The target was a DUF2007 domain-containing protein from Bacteroidota, possibly a single domain of it.

Target sequence: MKENWIKIYSSQDLVKVKIAEDVLKQNGIESHILNKPDSMLPMLGEAELYTLPEKAEAARKVLQENDMLD

Starting nanobody, numbered sequentially: QVKLEESGGGSVQAGGSLRLSCAASGHIGIRLTMGWFRQVPGKEREGVARINSVFDRTWYADSVRDRFTISQDNAKNTVYLQMNSLKLEDTAIYYCTLRVLDISGPDGLYDVWGQGTQVTVSS

Folding the sequences together gives this model.
């Protein structure tokens, strides 16, 4: 985990998080997935998507424009 | 290659309804977002409605909210736009759009546009 990076998206569906990462990559925004399985019930874990603080606003805008955020 | 086949346009009196259809074929990768734009000749295109099939999210322009409904049939790669309570200002050319995510190709994220279908609302 990179210390200064912030979470911009999460889902229990890793496929959705990977698609979001790919969309950001195509828009020139670096991001990283952290997969956090629940230790007791792994299927209830979440995957999280992180980016640099200075890229966070642009990243959220890209995800919103692609109808991936509320 | 990716193709969009539009149908369902035509003429209707104000207050009436029309249903547009758009079928996508030939794409490789993920069909991310499908939707509709419209254009009145001499004016800029404006978004009407979109659906993101992967994230199950829809978007509507304020001018059509509560009158138009976008839906999809994933088995047929088809989206539908049900247009109810049509108004004179809804008269336009309606274009189907598709956004594809295909990270294996040279263009990883790209848009495809249909040829457009005329919707005419008369009083």
């Amino acid at each position: 985990m990179k210390e200064n990076w912030i979470k911009i998206y999460s889902s229990q569906d890793l496929v959705k998080v990977k698609i979001a990462e790919d969309v950001l990559k195509q828009n020139g925004i670096e991001s990283h997935i952290l997969n956090k399985p629940d230790s007791m019930l792994p299927m209830l874990g979440e995957a999280e998507l992180y980016t640099l603080p200075e890229k966070a606003e642009a990243a959220r805008k890209v995800l919103q424009e692609n109808d991936m955020l509320d | 290659q990716v193709k969009l086949e539009e149908s369902g346009g035509g003429s209707v009196q104000a207050g009436g309804s029309l249903r547009l259809s758009c079928a996508a074929s030939g794409h490789i990768g993920i069909r991310l977002t499908m939707g509709w734009f419209r254009q009145v000749p001499g004016k800029e295109r404006e978004g009407v409605a979109r659906i993101n099939s992967v994230f199950d999210r829809t978007w509507y322009a304020d001018s059509v909210r509560d009158r138009f409904t976008i839906s999809q049939d994933n088995a047929k790669n088809t989206v539908y736009l049900q247009m109810n309570s049509l108004k004179l200002e809804d008269t336009a050319i309606y274009y189907c759009t598709l956004r594809v995510l295909d990270i294996s190709g040279p263009d990883g994220l790209y848009d495809v546009w249909g040829q457009g279908t005329q919707v005419t609302v008369s009083s």

All structures and binding effects described here were computed, not measured.

F55M/R99T/L101H/L109F likely disfavored complex formation by a wide margin relative to the starting design, the initial template (the best design so far). In the binder, F55 of CDR2 had rested against target Y9, K16, I19 and M68. In CDR3, R99 had hydrogen-bonded to target N66, L101 had lain against target D22 and V23, and L109 against target Q26. The mutant could not be placed reliably on the target, and with all these contacts disturbed together, no single substitution could be blamed. The template was kept.

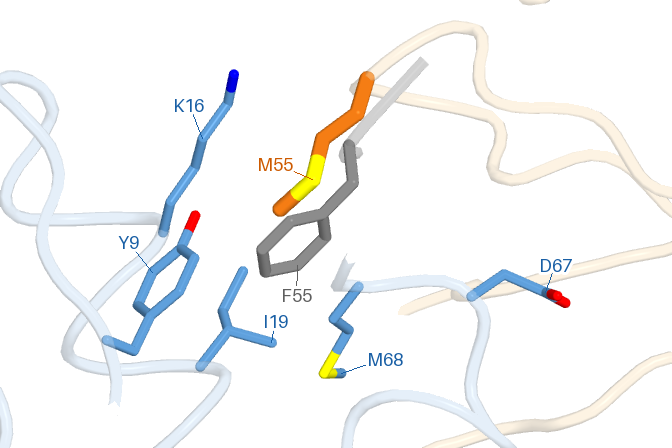
F55M laid onto the template's pose near target Y9, K16, I19 and M68, with the old side chain gray, the new one orange and target residues blue. Each close-up shows one of several predicted models, with close polar atoms joined by dashes; the text follows the consensus of the predictions, so the two can differ.

With G29D/R31Y/F55L/D111R, the binder was predicted to bind much worse, and the mutant was dropped. Binder G29 and R31 in CDR1 and D111 in CDR3 had made no consistent contact, so F55 was the only interface residue replaced. Leucine may have filled the aromatic ring's site poorly, but the other substitutions changed charge and could have reshaped the loops. No dependable pose emerged to distinguish these explanations.

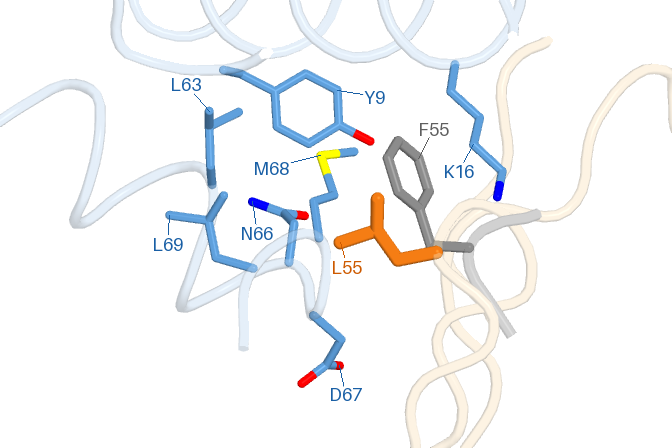
F55L laid onto the template's pose near target Y9, K16, M68 and L69.

The V54I mutant was a stronger predicted binder than the template. Binder position 54 in CDR2 lay against target I19 both before and after, and the extra carbon of isoleucine plausibly improved the fit to that hydrophobic helix residue. Hydrogen bonds also appeared elsewhere, from binder R57 to the backbone of target M68 and from the backbone of binder G108 to target Q26. This mutant became the template.

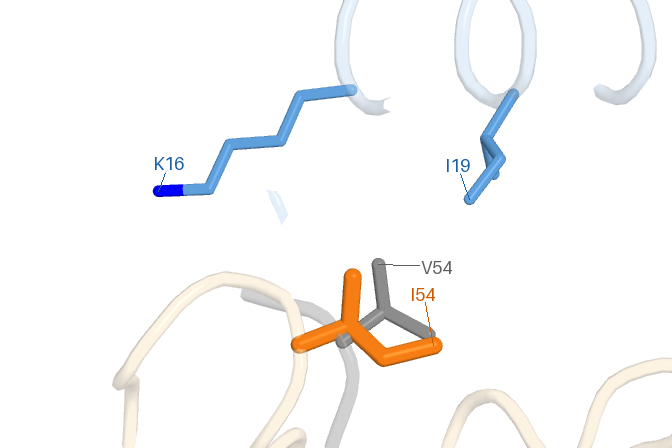
V54I beside target K16 and I19.

Once N52L was introduced, the modelled interaction weakened sharply. Binder N52 in CDR2 had sat against target D67 and hydrogen-bonded to the backbone of target N66 and D67. Leucine is similar in size but cannot form those bonds, so it probably left polar backbone groups without a partner. This substitution alone was enough to make the pose unreliable, and N52 was retained.

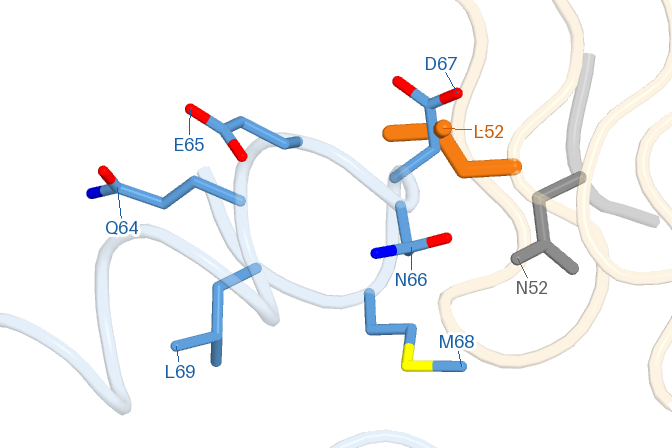
N52L laid onto the template's pose near target N66, D67 and M68.

L32S/T33H/N52K/F55M was expected to disfavor complex formation strongly and was not carried forward. In CDR1, binder L32 had touched target M68, while T33 had hydrogen-bonded to target D67 and the backbone of N66. The mutant replaced both, along with the N52 amide and the F55 ring, and had no convincing pose. Lysine might seem a good match for target D67, but it is probably too long to reproduce asparagine's short-range backbone bonds. Its own effect was not isolated.

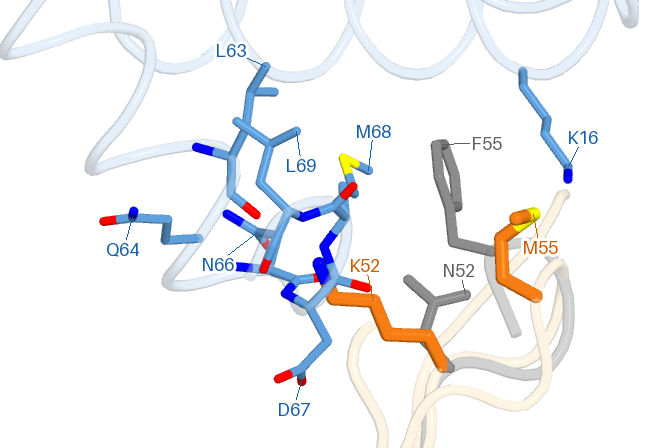
F55M and N52K laid onto the template's pose near target K16, N66, D67 and M68.

For I54T/L101I/P106N/L109K, predicted binding was far worse, so the template stood. Binder I54 had covered target I19, L101 had met target D22 and V23, and L109 had leaned on target Q26, which P106 in CDR3 only grazed. Threonine and lysine made this helix-facing surface more polar, while isoleucine moved the branch point at 101 and asparagine removed a proline's restraint on the loop. Any of these could have contributed, and the mutant's position on the target was too uncertain to assign new contacts.

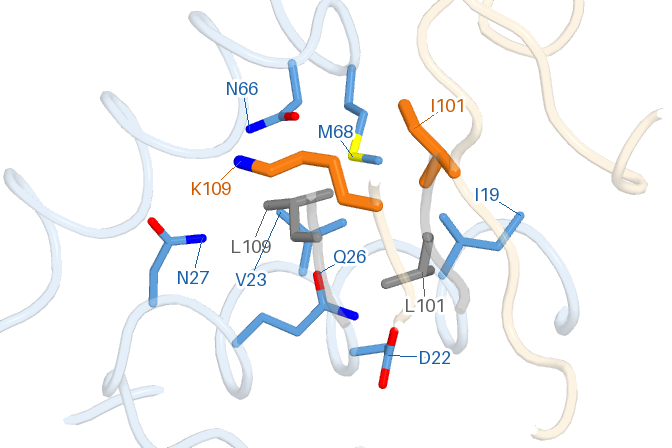
L101I and L109K with target D22, V23, Q26 and N27.

The I30M/R50Y/N52L/R57V mutant was a far weaker predicted binder than the template and was discarded. Binder I30 in CDR1 had touched target I19. In CDR2, R50 had formed a salt bridge with target D67, and R57 had run along target D67, M68 and L69, bonding to the M68 backbone and pairing with D70. Tyrosine and valine offer no positive charge to this acidic tail. However, N52L had already undermined the pose alone, so the loss of a credible pose here did not establish the value of either arginine.

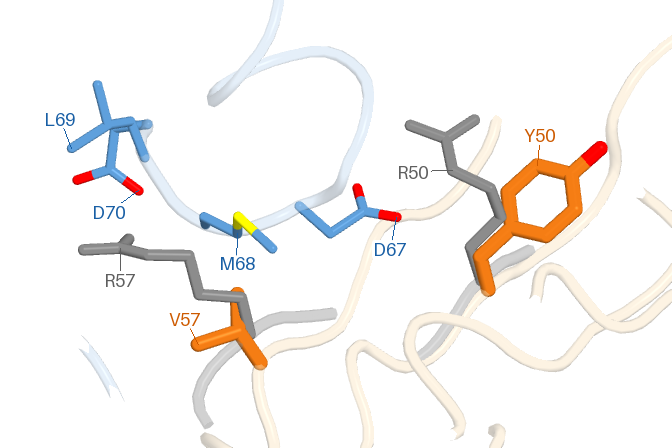
R57V and R50Y laid onto the template's pose near target D67, M68, L69 and D70.

After D107N was introduced, the modelled interaction persisted essentially unaltered. Neither aspartate nor asparagine at this CDR3 position held a regular contact with the target, consistent with the charge mattering little. The backbone bond from neighboring binder G108 to target Q26 disappeared without evident cost. The substitution was not adopted.

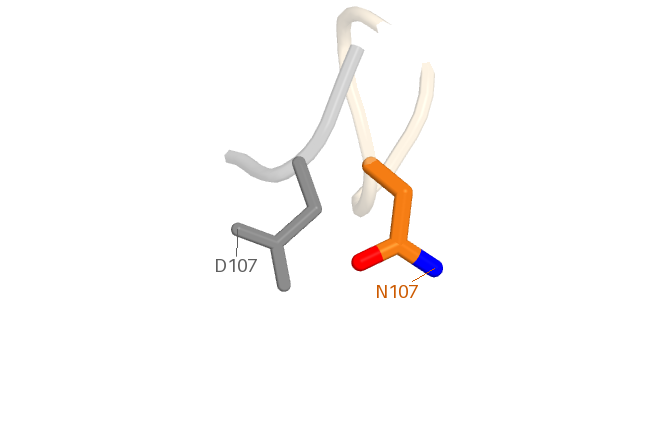
D107N, with no target residue close enough to be drawn.

I103P likely left complex formation about as favorable as before. Proline took over isoleucine's contact with target D22, and the backbone of binder G105 gained a hydrogen bond to target Q26. CDR3 thus appeared to tolerate a smaller, more rigid residue here, but the new bond brought no clear advantage and the template was unchanged.

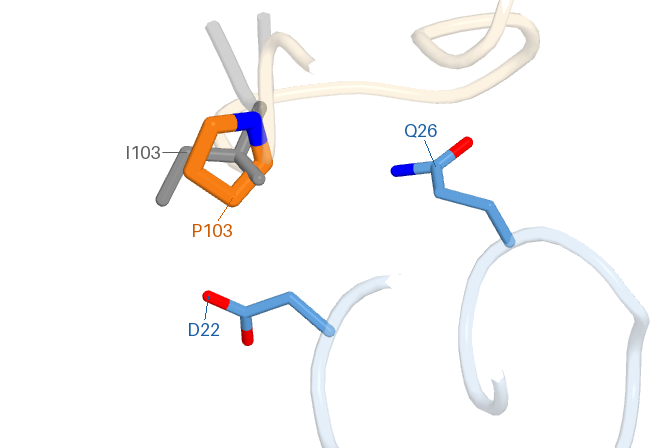
I103P beside target D22 and Q26.

With G105I, the binder was predicted to bind about as well as the template, which was kept. Glycine at this CDR3 position had made no lasting contact, and isoleucine only brushed target Q26. The added hydrophobic side chain presumably had too little surface to rest against.

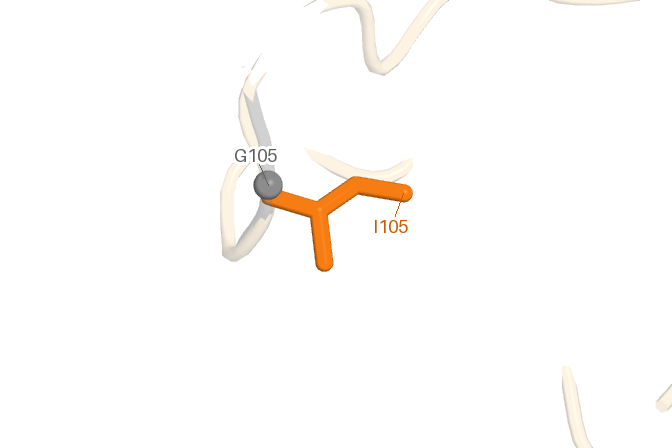
G105I, with no target residue close enough to be drawn.

The F55Y mutant was a weaker predicted binder than the template. Tyrosine kept the ring's contacts with target Y9, K16, I19 and M68 and added a hydrogen bond to the K16 backbone. Meanwhile, binder L32 lost touch with target M68, and binder R57 lost its bond to the M68 backbone. One reading is that the hydroxyl fitted poorly in a largely nonpolar site and shifted its surroundings, costing more than the new bond returned. F55 was retained.

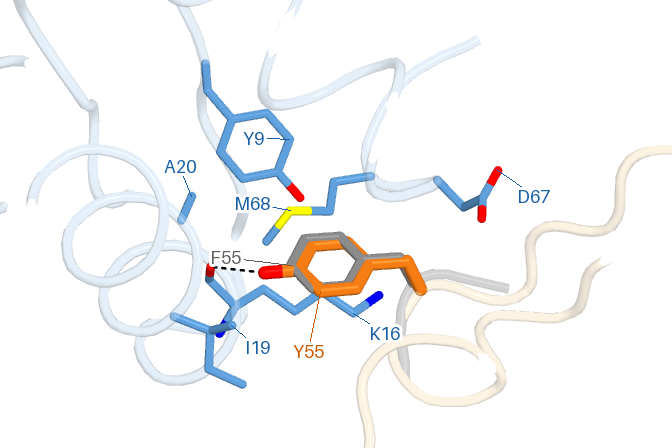
F55Y among target Y9, K16, I19, A20 and M68.

Once V100I was introduced, the computed interaction stayed much the same. Although binder position 100 lies between the contacting CDR3 residues R99 and L101, neither valine nor isoleucine engaged the target consistently. This conservative substitution did not displace the template.

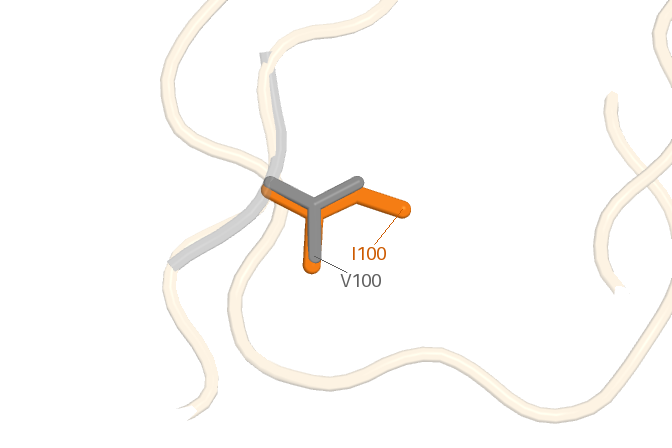
V100I, with no target residue close enough to be drawn.

T58I/V100I/I103P/G105I likely favored complex formation, and the mutant became the template. Binder positions 58 in CDR2 and 100 in CDR3 stayed off the target, P103 preserved the contact with target D22, and the backbone of I105 now hydrogen-bonded to target Q26. The three CDR3 substitutions had each been roughly neutral alone, and T58I was never tested separately. Together they may have settled CDR3 against the helix, but the gain could not be credited to any one of them.

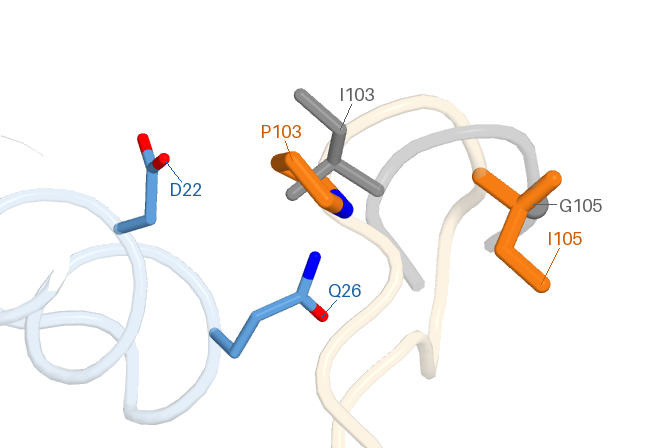
I103P and G105I beside target D22 and Q26.

On this new template, D107N was predicted to bind the target about the same. Binder residue 107 now hydrogen-bonded to target Q26, but through its backbone, which asparagine supplied just as aspartate did. That would explain why the side-chain charge again made little difference. D107 stayed.

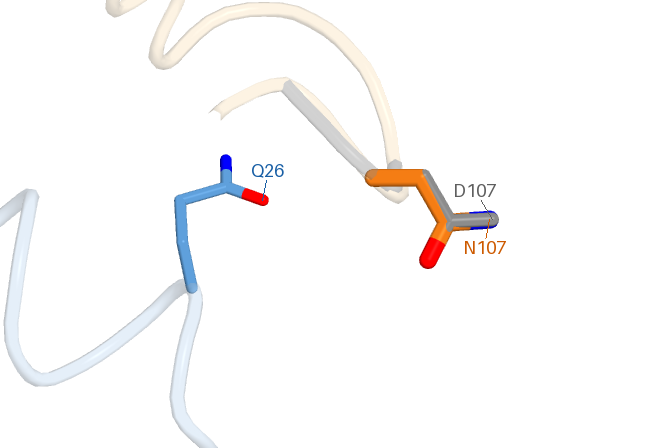
D107N beside target Q26.

The G29P mutant was a stronger predicted binder than the template and replaced it. Neither glycine nor proline at this CDR1 position made a persistent contact, although nearby binder T33 came to rest against target D67. Proline restricts the backbone far more than glycine and may have held CDR1 in a suitable shape. The contacts alone did not fully explain the gain.

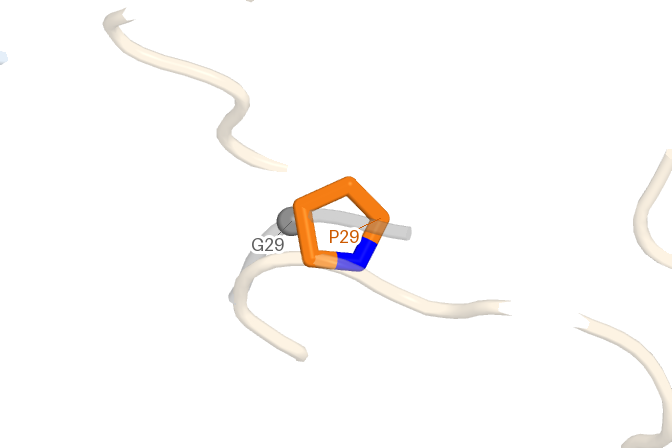
G29P, with no target residue close enough to be drawn.

When L101F was introduced, the modelled interaction weakened markedly. Phenylalanine kept leucine's contacts with target D22 and V23 and also reached target Q26. However, binder P103 came away from target D22, and binder L32 switched from target N66 to M68. The ring was probably too bulky for this spot on the helix and displaced its neighbors, so a wider reach did not mean a better fit. L101 was retained.

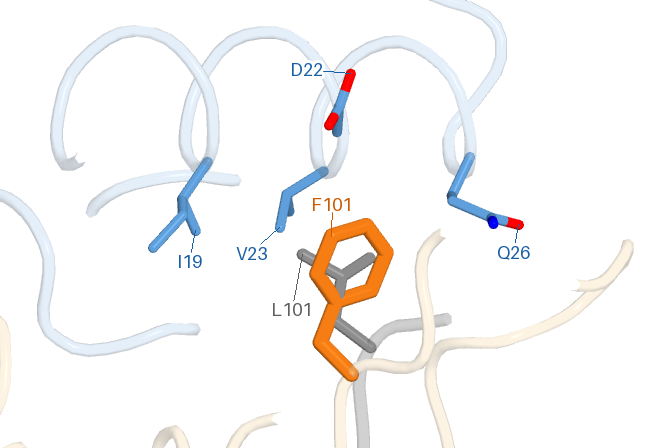
L101F against target I19, D22, V23 and Q26.

N52L/I54V/D102G/I105G likely disfavored complex formation heavily and was set aside. It removed the bonds from binder N52 to the backbone of target N66 and D67, and shortened the side chain facing target I19. It also put flexible glycines in CDR3, where D102 had skimmed target Q26 and the I105 backbone had bonded to it. No trustworthy pose was found. Given its earlier effect alone, N52L could have accounted for this by itself.

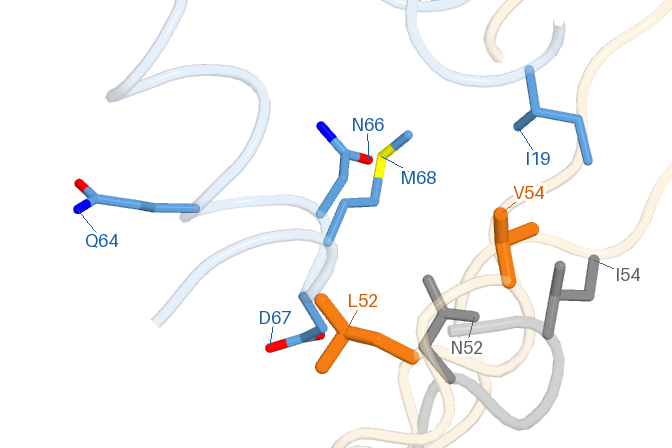
I54V and N52L laid onto the template's pose near target I19, N66, D67 and M68.

The best design overall carried G29P/V54I/T58I/V100I/I103P/G105I. It was predicted to bind far better than the starting nanobody, with a confidently modelled interface.

Final sequence: QVKLEESGGGSVQAGGSLRLSCAASGHIPIRLTMGWFRQVPGKEREGVARINSIFDRIWYADSVRDRFTISQDNAKNTVYLQMNSLKLEDTAIYYCTLRILDPSIPDGLYDVWGQGTQVTVSS

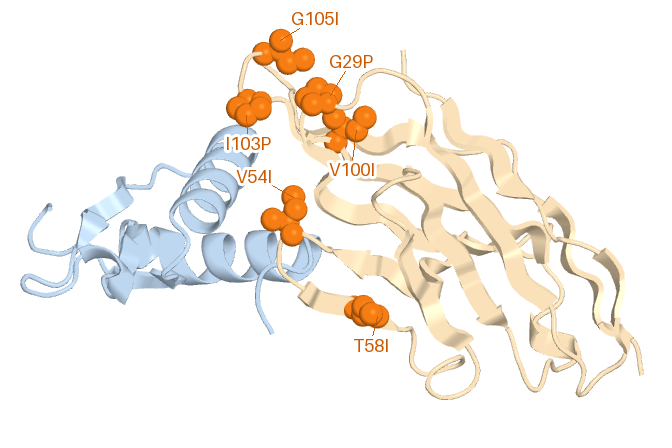
The final complex, with the target pale blue, the binder pale orange and side chains that differ from the start shown as orange spheres.

The predictions favored a binder that paired polar groups with the target's acidic tail and fitted nonpolar ones against its helix. At the tail, binder N52 supplied a small amide for the backbone of target N66 and D67, with binder L32 and T33 resting alongside. Binder R50 and R57 supplied positive charges for target D67 and D70, and R99 hydrogen-bonded to target N66, though none of these arginines was tested alone.

On the nonpolar side, the predictions favored phenylalanine at binder 55 against target Y9, K16, I19 and M68, isoleucine over valine at 54 against target I19, and leucine at 101 against target D22 and V23. Target Q26 was held by binder L109 and the backbone of binder 105, 107 and 108, where loop shape seemed to matter more than side-chain identity. Proline was favored at binder 29 and tolerated at 103. The clearest things to avoid were leucine in place of the amide at 52, an added hydroxyl at 55 and a bulky ring at 101, the last two even though they made new contacts.